Q: What are the starting sequences, and how does the design sit?

A: The target is an acyltransferase from Eubacteriales, possibly a single domain: MTFEGKAKIGSACRIICNSNGNIIFGDGVNITGRTSVISDNKISIGAKSLISWDCLLMDTDFHKVVDKNESVNERKNIVLDEHVWIGCRATILGGTQIPENSVVAAGSVLTKAFSEKGLLLGANNKVLKTDIFWKM

The starting design is a 63-residue minibinder: GRKIMEINPPPGEYVTIEPRKEGDLTVLLVYYNDSDEPDEIVADPEGRPIRQTVERPVKLREE

In silico complex, binder last:
Amino acid sequence: MTFEGKAKIGSACRIICNSNGNIIFGDGVNITGRTSVISDNKISIGAKSLISWDCLLMDTDFHKVVDKNESVNERKNIVLDEHVWIGCRATILGGTQIPENSVVAAGSVLTKAFSEKGLLLGANNKVLKTDIFWKM
Amino acid sequence: GRKIMEINPPPGEYVTIEPRKEGDLTVLLVYYNDSDEPDEIVADPEGRPIRQTVERPVKLREE
């Protein structure tokens, strides 16, 4: 695990780095509680980001998906940019990138990379609002 | 892969982790709740733990 500054990890969280994984914590990251962050590839959490209660961030499926060509689901990163708010009970899976100043609505499941700053993201990778900013 | 590091604060507790660079190594200062006396974890440049002073909610595992 790599810490770029001070980070707070709350009640009953499970932050797990496996041998092929790393989790990078930006300065001022706060993980509230009962949240699991499990890396077997790379999870980056940008500075001043807030991860609420009961979230799951997991960059691996632990099992391979193969087709008739024996191709597999590939390992992908999770990237939270700076000042990202993850709402409670959200699930963030490999391939997800959440831009600076964005908010993930509670209970969302995300799998996609987004590039525009200041998004309100909802379940099923939906953009609910643009040009937002959030404050503690 | 095998777990090489786990942070698991018990229910009702939290940890604050602060890095301090020491040459090519990083010392992770692990504060429990409001304590001002941290545990120390030494990490290599890749963020892998090398040694720990006290075993608490931060656990180190060899491959």
């Amino acid at each position: 695990m790599t810490f770029e500054g001070k980070a707070k990890i709350g009640s009953a969280c499970r932050i797990i780095c496996n041998s092929n994984g790393n989790i990078i914590f930006g300065d001022g990251v706060n993980i509230t509680g009962r949240t699991s962050v499990i890396s077997d590839n790379k999870i980056s959490i940008g500075a001043k980001s807030l991860i609420s209660w009961d979230c799951l961030l997991m960059d691996t499926d632990f099992h391979k998906v193969v087709d008739k060509n024996e191709s597999v689901n590939e390992r992908k990163n999770i990237v939270l940019d700076e000042h990202v708010w993850i709402g409670c009970r959200a699930t963030i899976l490999g391939g997800t990138q959440i831009p600076e100043n964005s908010v993930v609505a509670a209970g969302s499941v995300l799998t996609k990379a987004f590039s525009e700053k200041g998004l309100l993201l909802g379940a099923n990778n939906k953009v609910l609002k643009t040009d937002i900013f959030w404050k503690m | 892969g095998r777990k090489i590091m786990e942070i698991n604060p018990p229910p009702g507790e939290y940890v604050t982790i602060e890095p301090r660079k020491e040459g090519d190594l990083t010392v992770l200062l692990v504060y429990y709740n409001d304590s001002d006396e941290p545990d120390e974890i030494v990490a290599d440049p890749e963020g892998r733990p090398i040694r720990q002073t006290v075993e608490r909610p931060v656990k180190l595992r060899e491959e």

Its first two strands pair with strands near the target's N-terminus through backbone hydrogen bonds, while the loop between them passes the target's Gly10 and Ser11. All structures and outcomes here are computed predictions, and real binding may differ.

Q: In which direction do the replacements G1S and P10A push predicted binding?

A: Upward. At the binder's tip, Ser1 forms a hydrogen bond through its backbone to the target's Ser19, which Gly1 only grazes. Loop position 10 stays peripheral. The trial cannot divide the credit, and both replacements enter the incumbent, the best design so far.

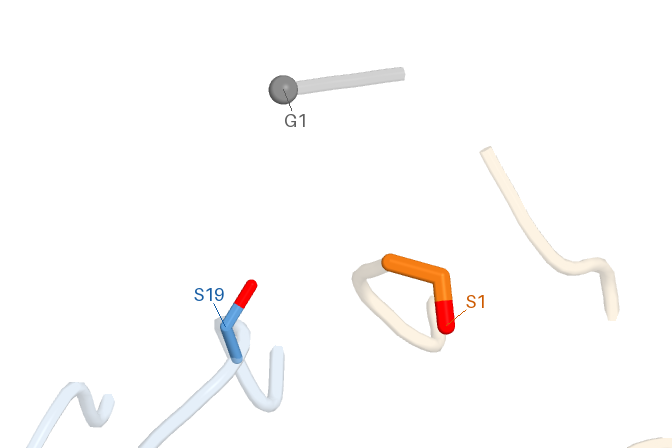
G1S beside the target's Ser19, with the old side chain gray, the new orange and target residues blue. The close-ups each come from a single predicted structure, whose polar contacts are dashed; the discussion ignores those that don't recur across predictions.

Q: What consequence do M5D and E6F have for binding?

A: It is predicted to become much weaker. In the first strand, Met5 packs against the target's Met1 and Phe3, whereas Asp5 makes only a backbone bond. Phe6 rests on the target's Ile16 but forfeits Glu6's salt bridge to the target's Arg14. Either loss could matter.

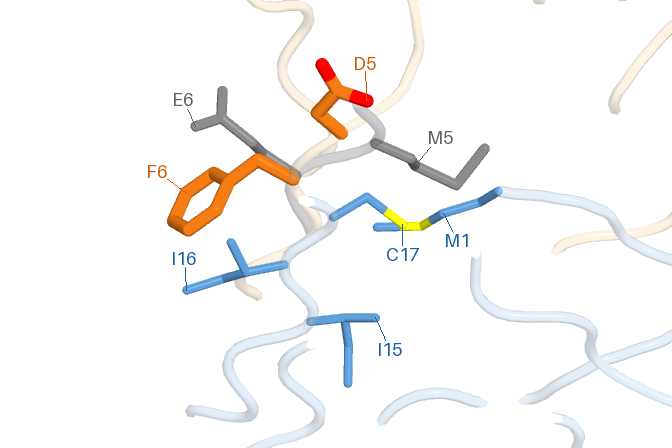
M5D and E6F with the target's Met1, Ile15, Ile16 and Cys17.

Q: Were the binder to carry R2Q and P11A, how would it fare?

A: Far worse than the incumbent, by prediction. Arg2 lies against the target's Asn18, Gln2 against its Ser19, and loop position 11 hardly reaches the target either way. These small differences don't explain the drop.

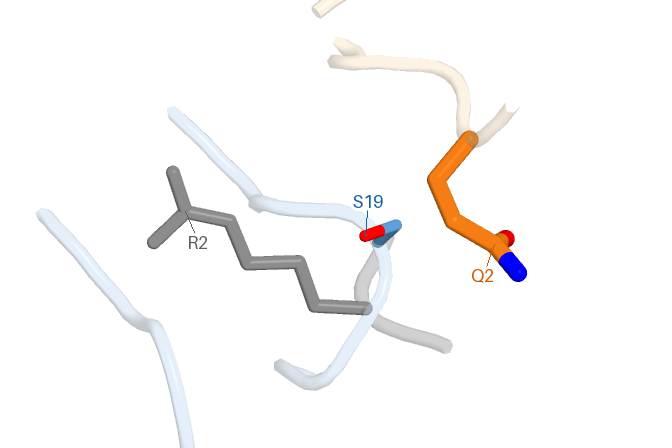
R2Q beside the target's Ser19.

Q: Are S1Y and Y14V an upgrade?

A: No, a large predicted downgrade. Tyr1 trades the hydrogen bond to the target's Ser19 for packing against its Asp40 and Phe62. In the loop, Val14 still meets the target's Lys8, but offers less surface than Tyr14. Either replacement could be responsible.

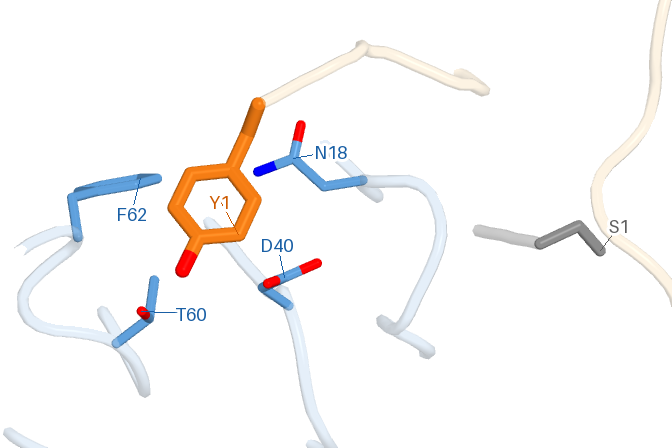
S1Y with the target's Asn18, Asp40, Thr60 and Phe62.

Q: Which way do S1M and T16V move binding?

A: Predicted binding stays about level, so the incumbent stands. The binder's Met1 lacks Ser1's hydrogen bond. In the second strand, Val16 keeps Thr16's contact with the target's Lys6 and adds its Lys8. The effects may cancel, or both may be small.

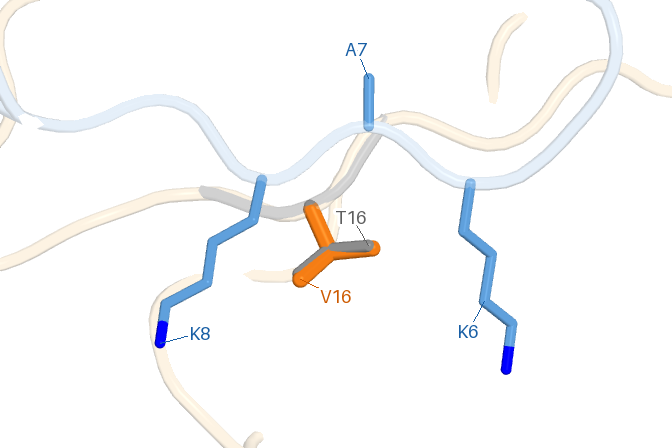
T16V with the target's Lys6, Ala7 and Lys8.

Q: What does S1G alone do to binding?

A: It is expected to weaken sharply. Gly1 has no lasting target contact, so serine matters in this background. Because the methionine variant holds level without the Ser19 bond, glycine's flexibility may be part of the problem.

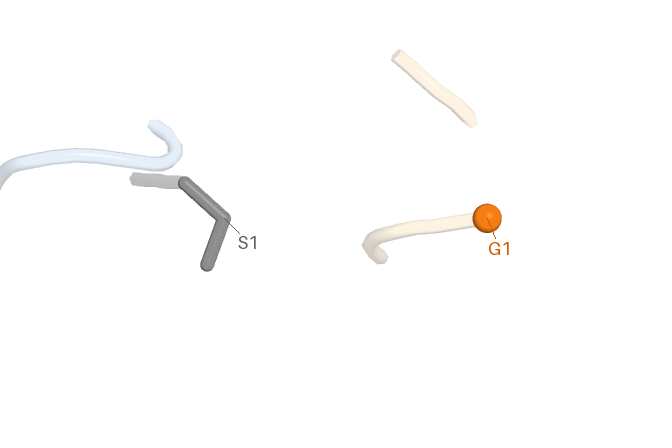
S1G, with no target residue near enough to draw.

Q: How would a binder with L60K compare?

A: Likely on par, so it is not kept. Leu60, in the fifth strand, touches the target's Met1, while Lys60 finds no stable partner. Glu6's salt bridge also disappears, but Ile7 and Asn8 gain contacts that may compensate.

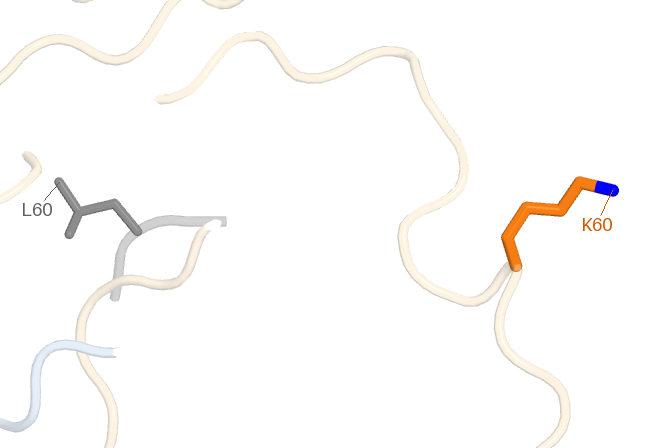
L60K, with no target residue near enough to draw.

Q: Is K3L an upgrade?

A: Yes, a predicted upgrade, and it joins the incumbent. Both residues bond to the backbone of the target's Cys17. Elsewhere, Val15 gains packing against the target's Ile9 and Asn8 bonds to its Ala12, while Glu13 loses a backbone bond. Removing a positive charge may help, since the starting model puts Lys3 near the target's Arg14.

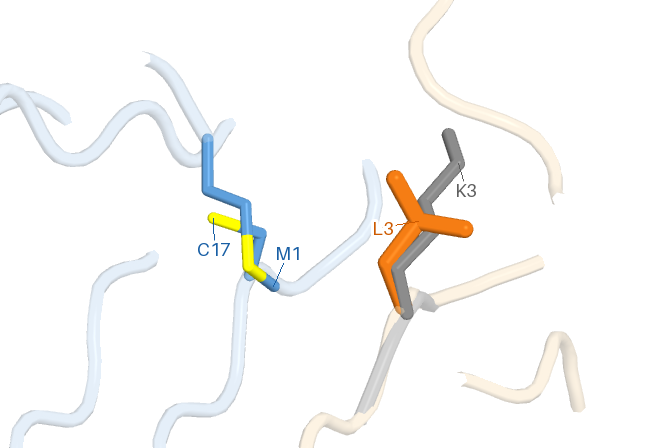
K3L with the target's Met1 and Cys17.

Q: In which direction do R2N and V15A push binding?

A: Steeply downward in the prediction, with no reliable pose to inspect. In the incumbent, Arg2 touches the target's Asn18, and Val15 both pairs with and packs against its Ile9. Alanine is smaller and less suited to a strand, though R2N may share the blame.

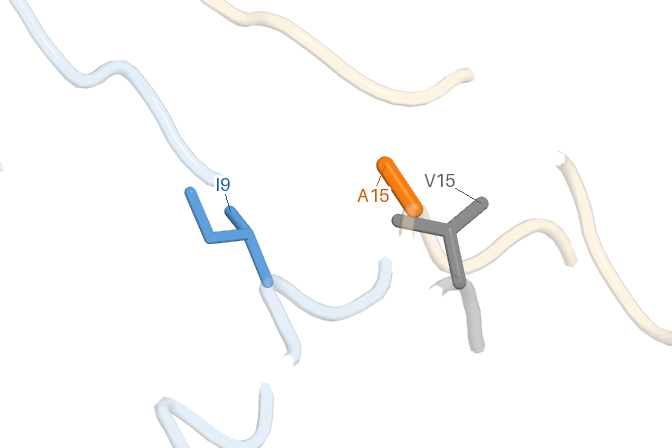
V15A beside the target's Ile9.

Q: What follows from S1A and E13I?

A: Much weaker predicted binding. Ala1, like Ser1 in the current pose, only brushes the target. In the loop, Ile13 adds a backbone bond to the target's Ser11, but neighboring contacts rearrange, and Ile7 leaves the target's Ile15. Neither replacement is isolated.

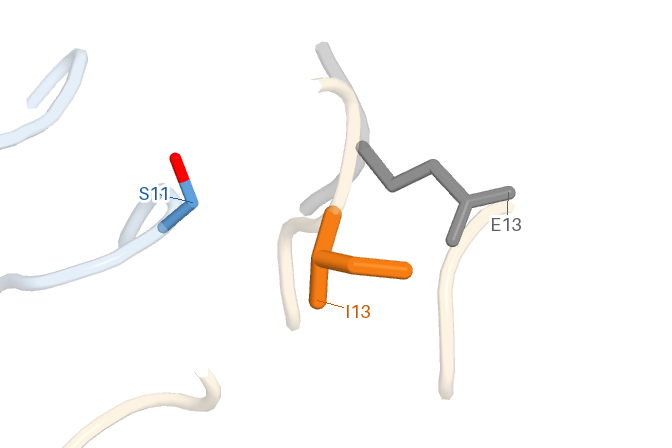
E13I beside the target's Ser11.

Q: Were the binder to carry Y14L, how would it fare?

A: Likely far worse. Leu14 still touches the target's Lys8, yet the pose shifts, with Met5 replacing Leu3 as backbone partner to the target's Cys17. Tyrosine's broad ring, well suited to lying along a lysine, may help hold the alignment.

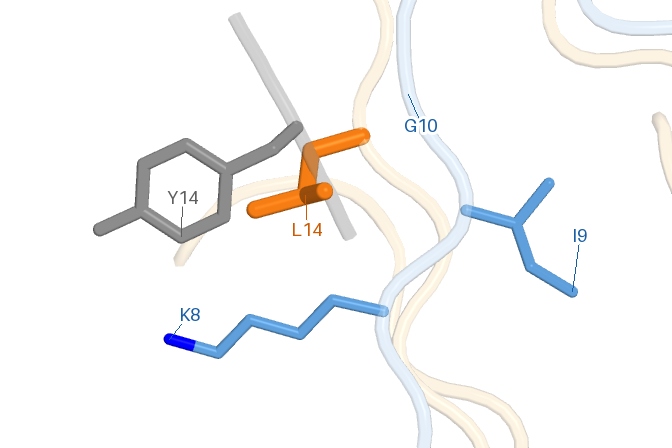
Y14L with the target's Lys8, Ile9 and Gly10.

Q: Is I17V an upgrade?

A: No, the prediction is a sideways move, and Ile17 stays. Both residues pack against the target's Phe3 and pair with its Ala7, so the smaller branched side chain apparently suffices in this strand.

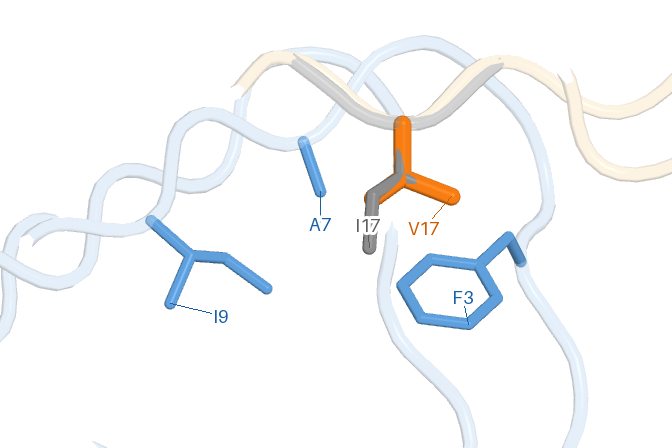
I17V with the target's Phe3, Ala7 and Ile9.

Q: Where do M5L and Y14F send binding?

A: Downward, as modelled. Leu5 retains the target's Met1 and Ile15 but misses its Phe3, perhaps lacking methionine's reach. Phe14 keeps the contact with the target's Lys8 but has no hydroxyl. Ile7 also loses packing, and the cause remains unresolved.

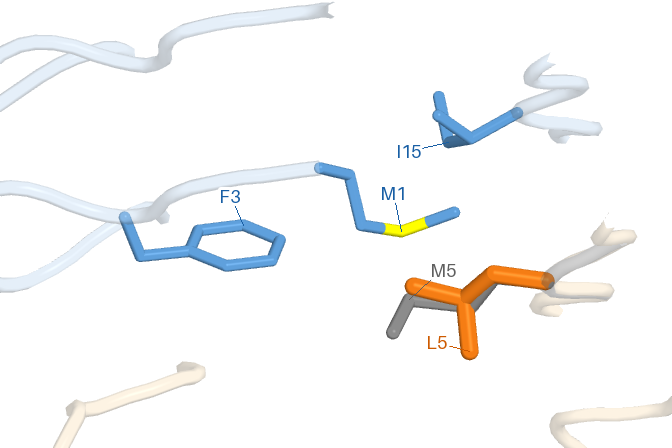
M5L with the target's Met1, Phe3 and Ile15.

Q: What consequence do I4P and E13N have?

A: Predicted binding becomes far weaker. Pro4 gives up Ile4's packing against the target's Ile16, and the pose shifts, although Asn13 bonds to the target's Ser11. Proline lacks a backbone NH and plausibly disrupts the strand, but E13N could contribute.

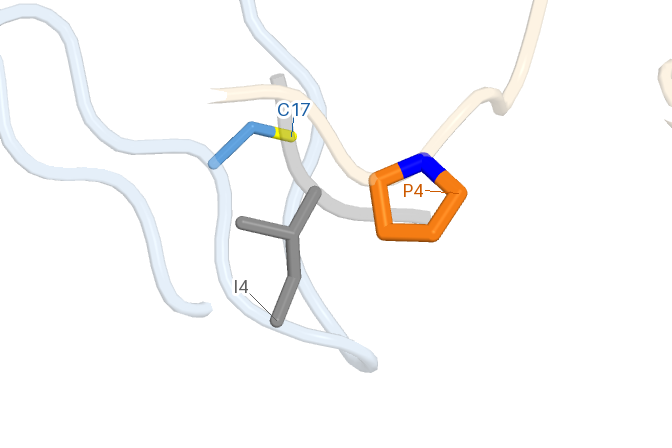
I4P beside the target's Cys17.

Q: How would the binder fare with E13D and L60F?

A: Likely better, and both are carried forward. Asp13 keeps the negative charge and, like Glu13, only skims the target's Gly10 and Ser11. Phe60 meets the target's Met1, as Leu60 does. Aromatic rings suit methionine, but the unchanged contacts don't reveal which replacement helps.

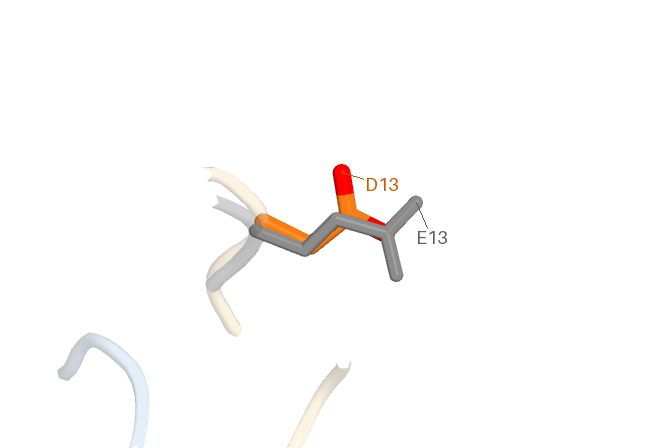
E13D, with no target residue near enough to draw.

Q: Is N8D an upgrade?

A: No, a predicted downgrade. In the loop, Asn8 hydrogen-bonds to the target's Ser11 and the backbone of its Ala12. Asp8 loses both bonds, and Pro9 loses its bond to that serine. Aspartate's side chain cannot donate hydrogen bonds, which probably explains this.

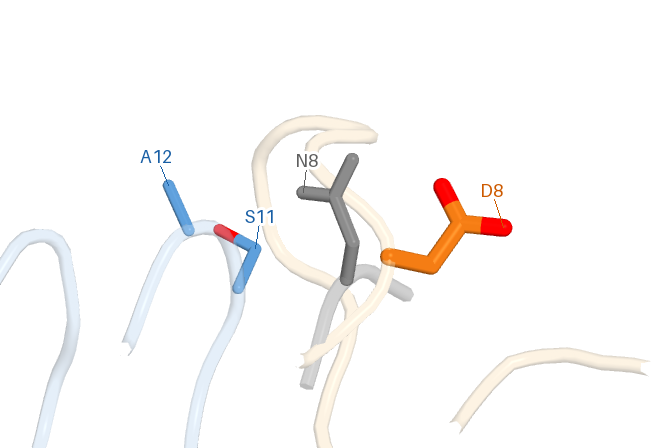
N8D with the target's Ser11 and Ala12.

Q: Which design is best overall?

A: The one carrying G1S, K3L, P10A, E13D and L60F: SRLIMEINPAPGDYVTIEPRKEGDLTVLLVYYNDSDEPDEIVADPEGRPIRQTVERPVKFREE

It is predicted to bind far better than the start, with a confidently modelled interface.

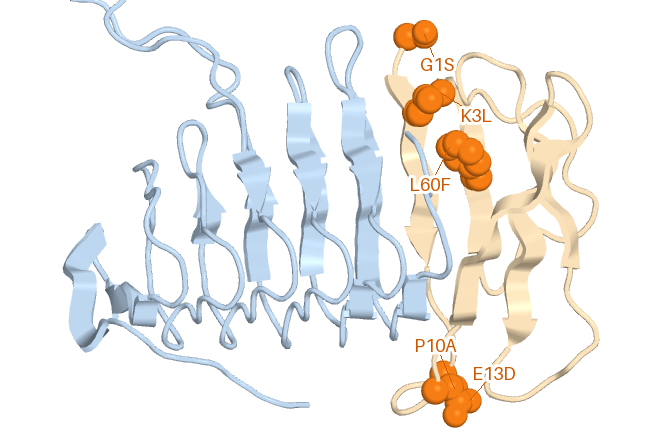
The final complex, target pale blue and binder pale orange, with side chains that differ from the start as orange spheres.

Q: What does this target want from a binder?

A: The predictions favor two backbone-paired strands bearing hydrophobic side chains. In the first, Ile4 covers the target's Ile16, Met5 its Met1, Phe3 and Ile15, and Ile7 its Ile9, Cys13 and Ile15. In the second, Val15 meets the target's Ile9, and isoleucine or valine at 17 meets its Phe3.

Single replacements support serine over glycine at binder position 1, leucine over lysine at 3, asparagine over aspartate at 8 and tyrosine over leucine at 14. Asp13 and Phe60 are supported only together. Paired trials give less certain grounds for avoiding proline at 4, a charge at 5, a small side chain at 15 and the loss of Arg2.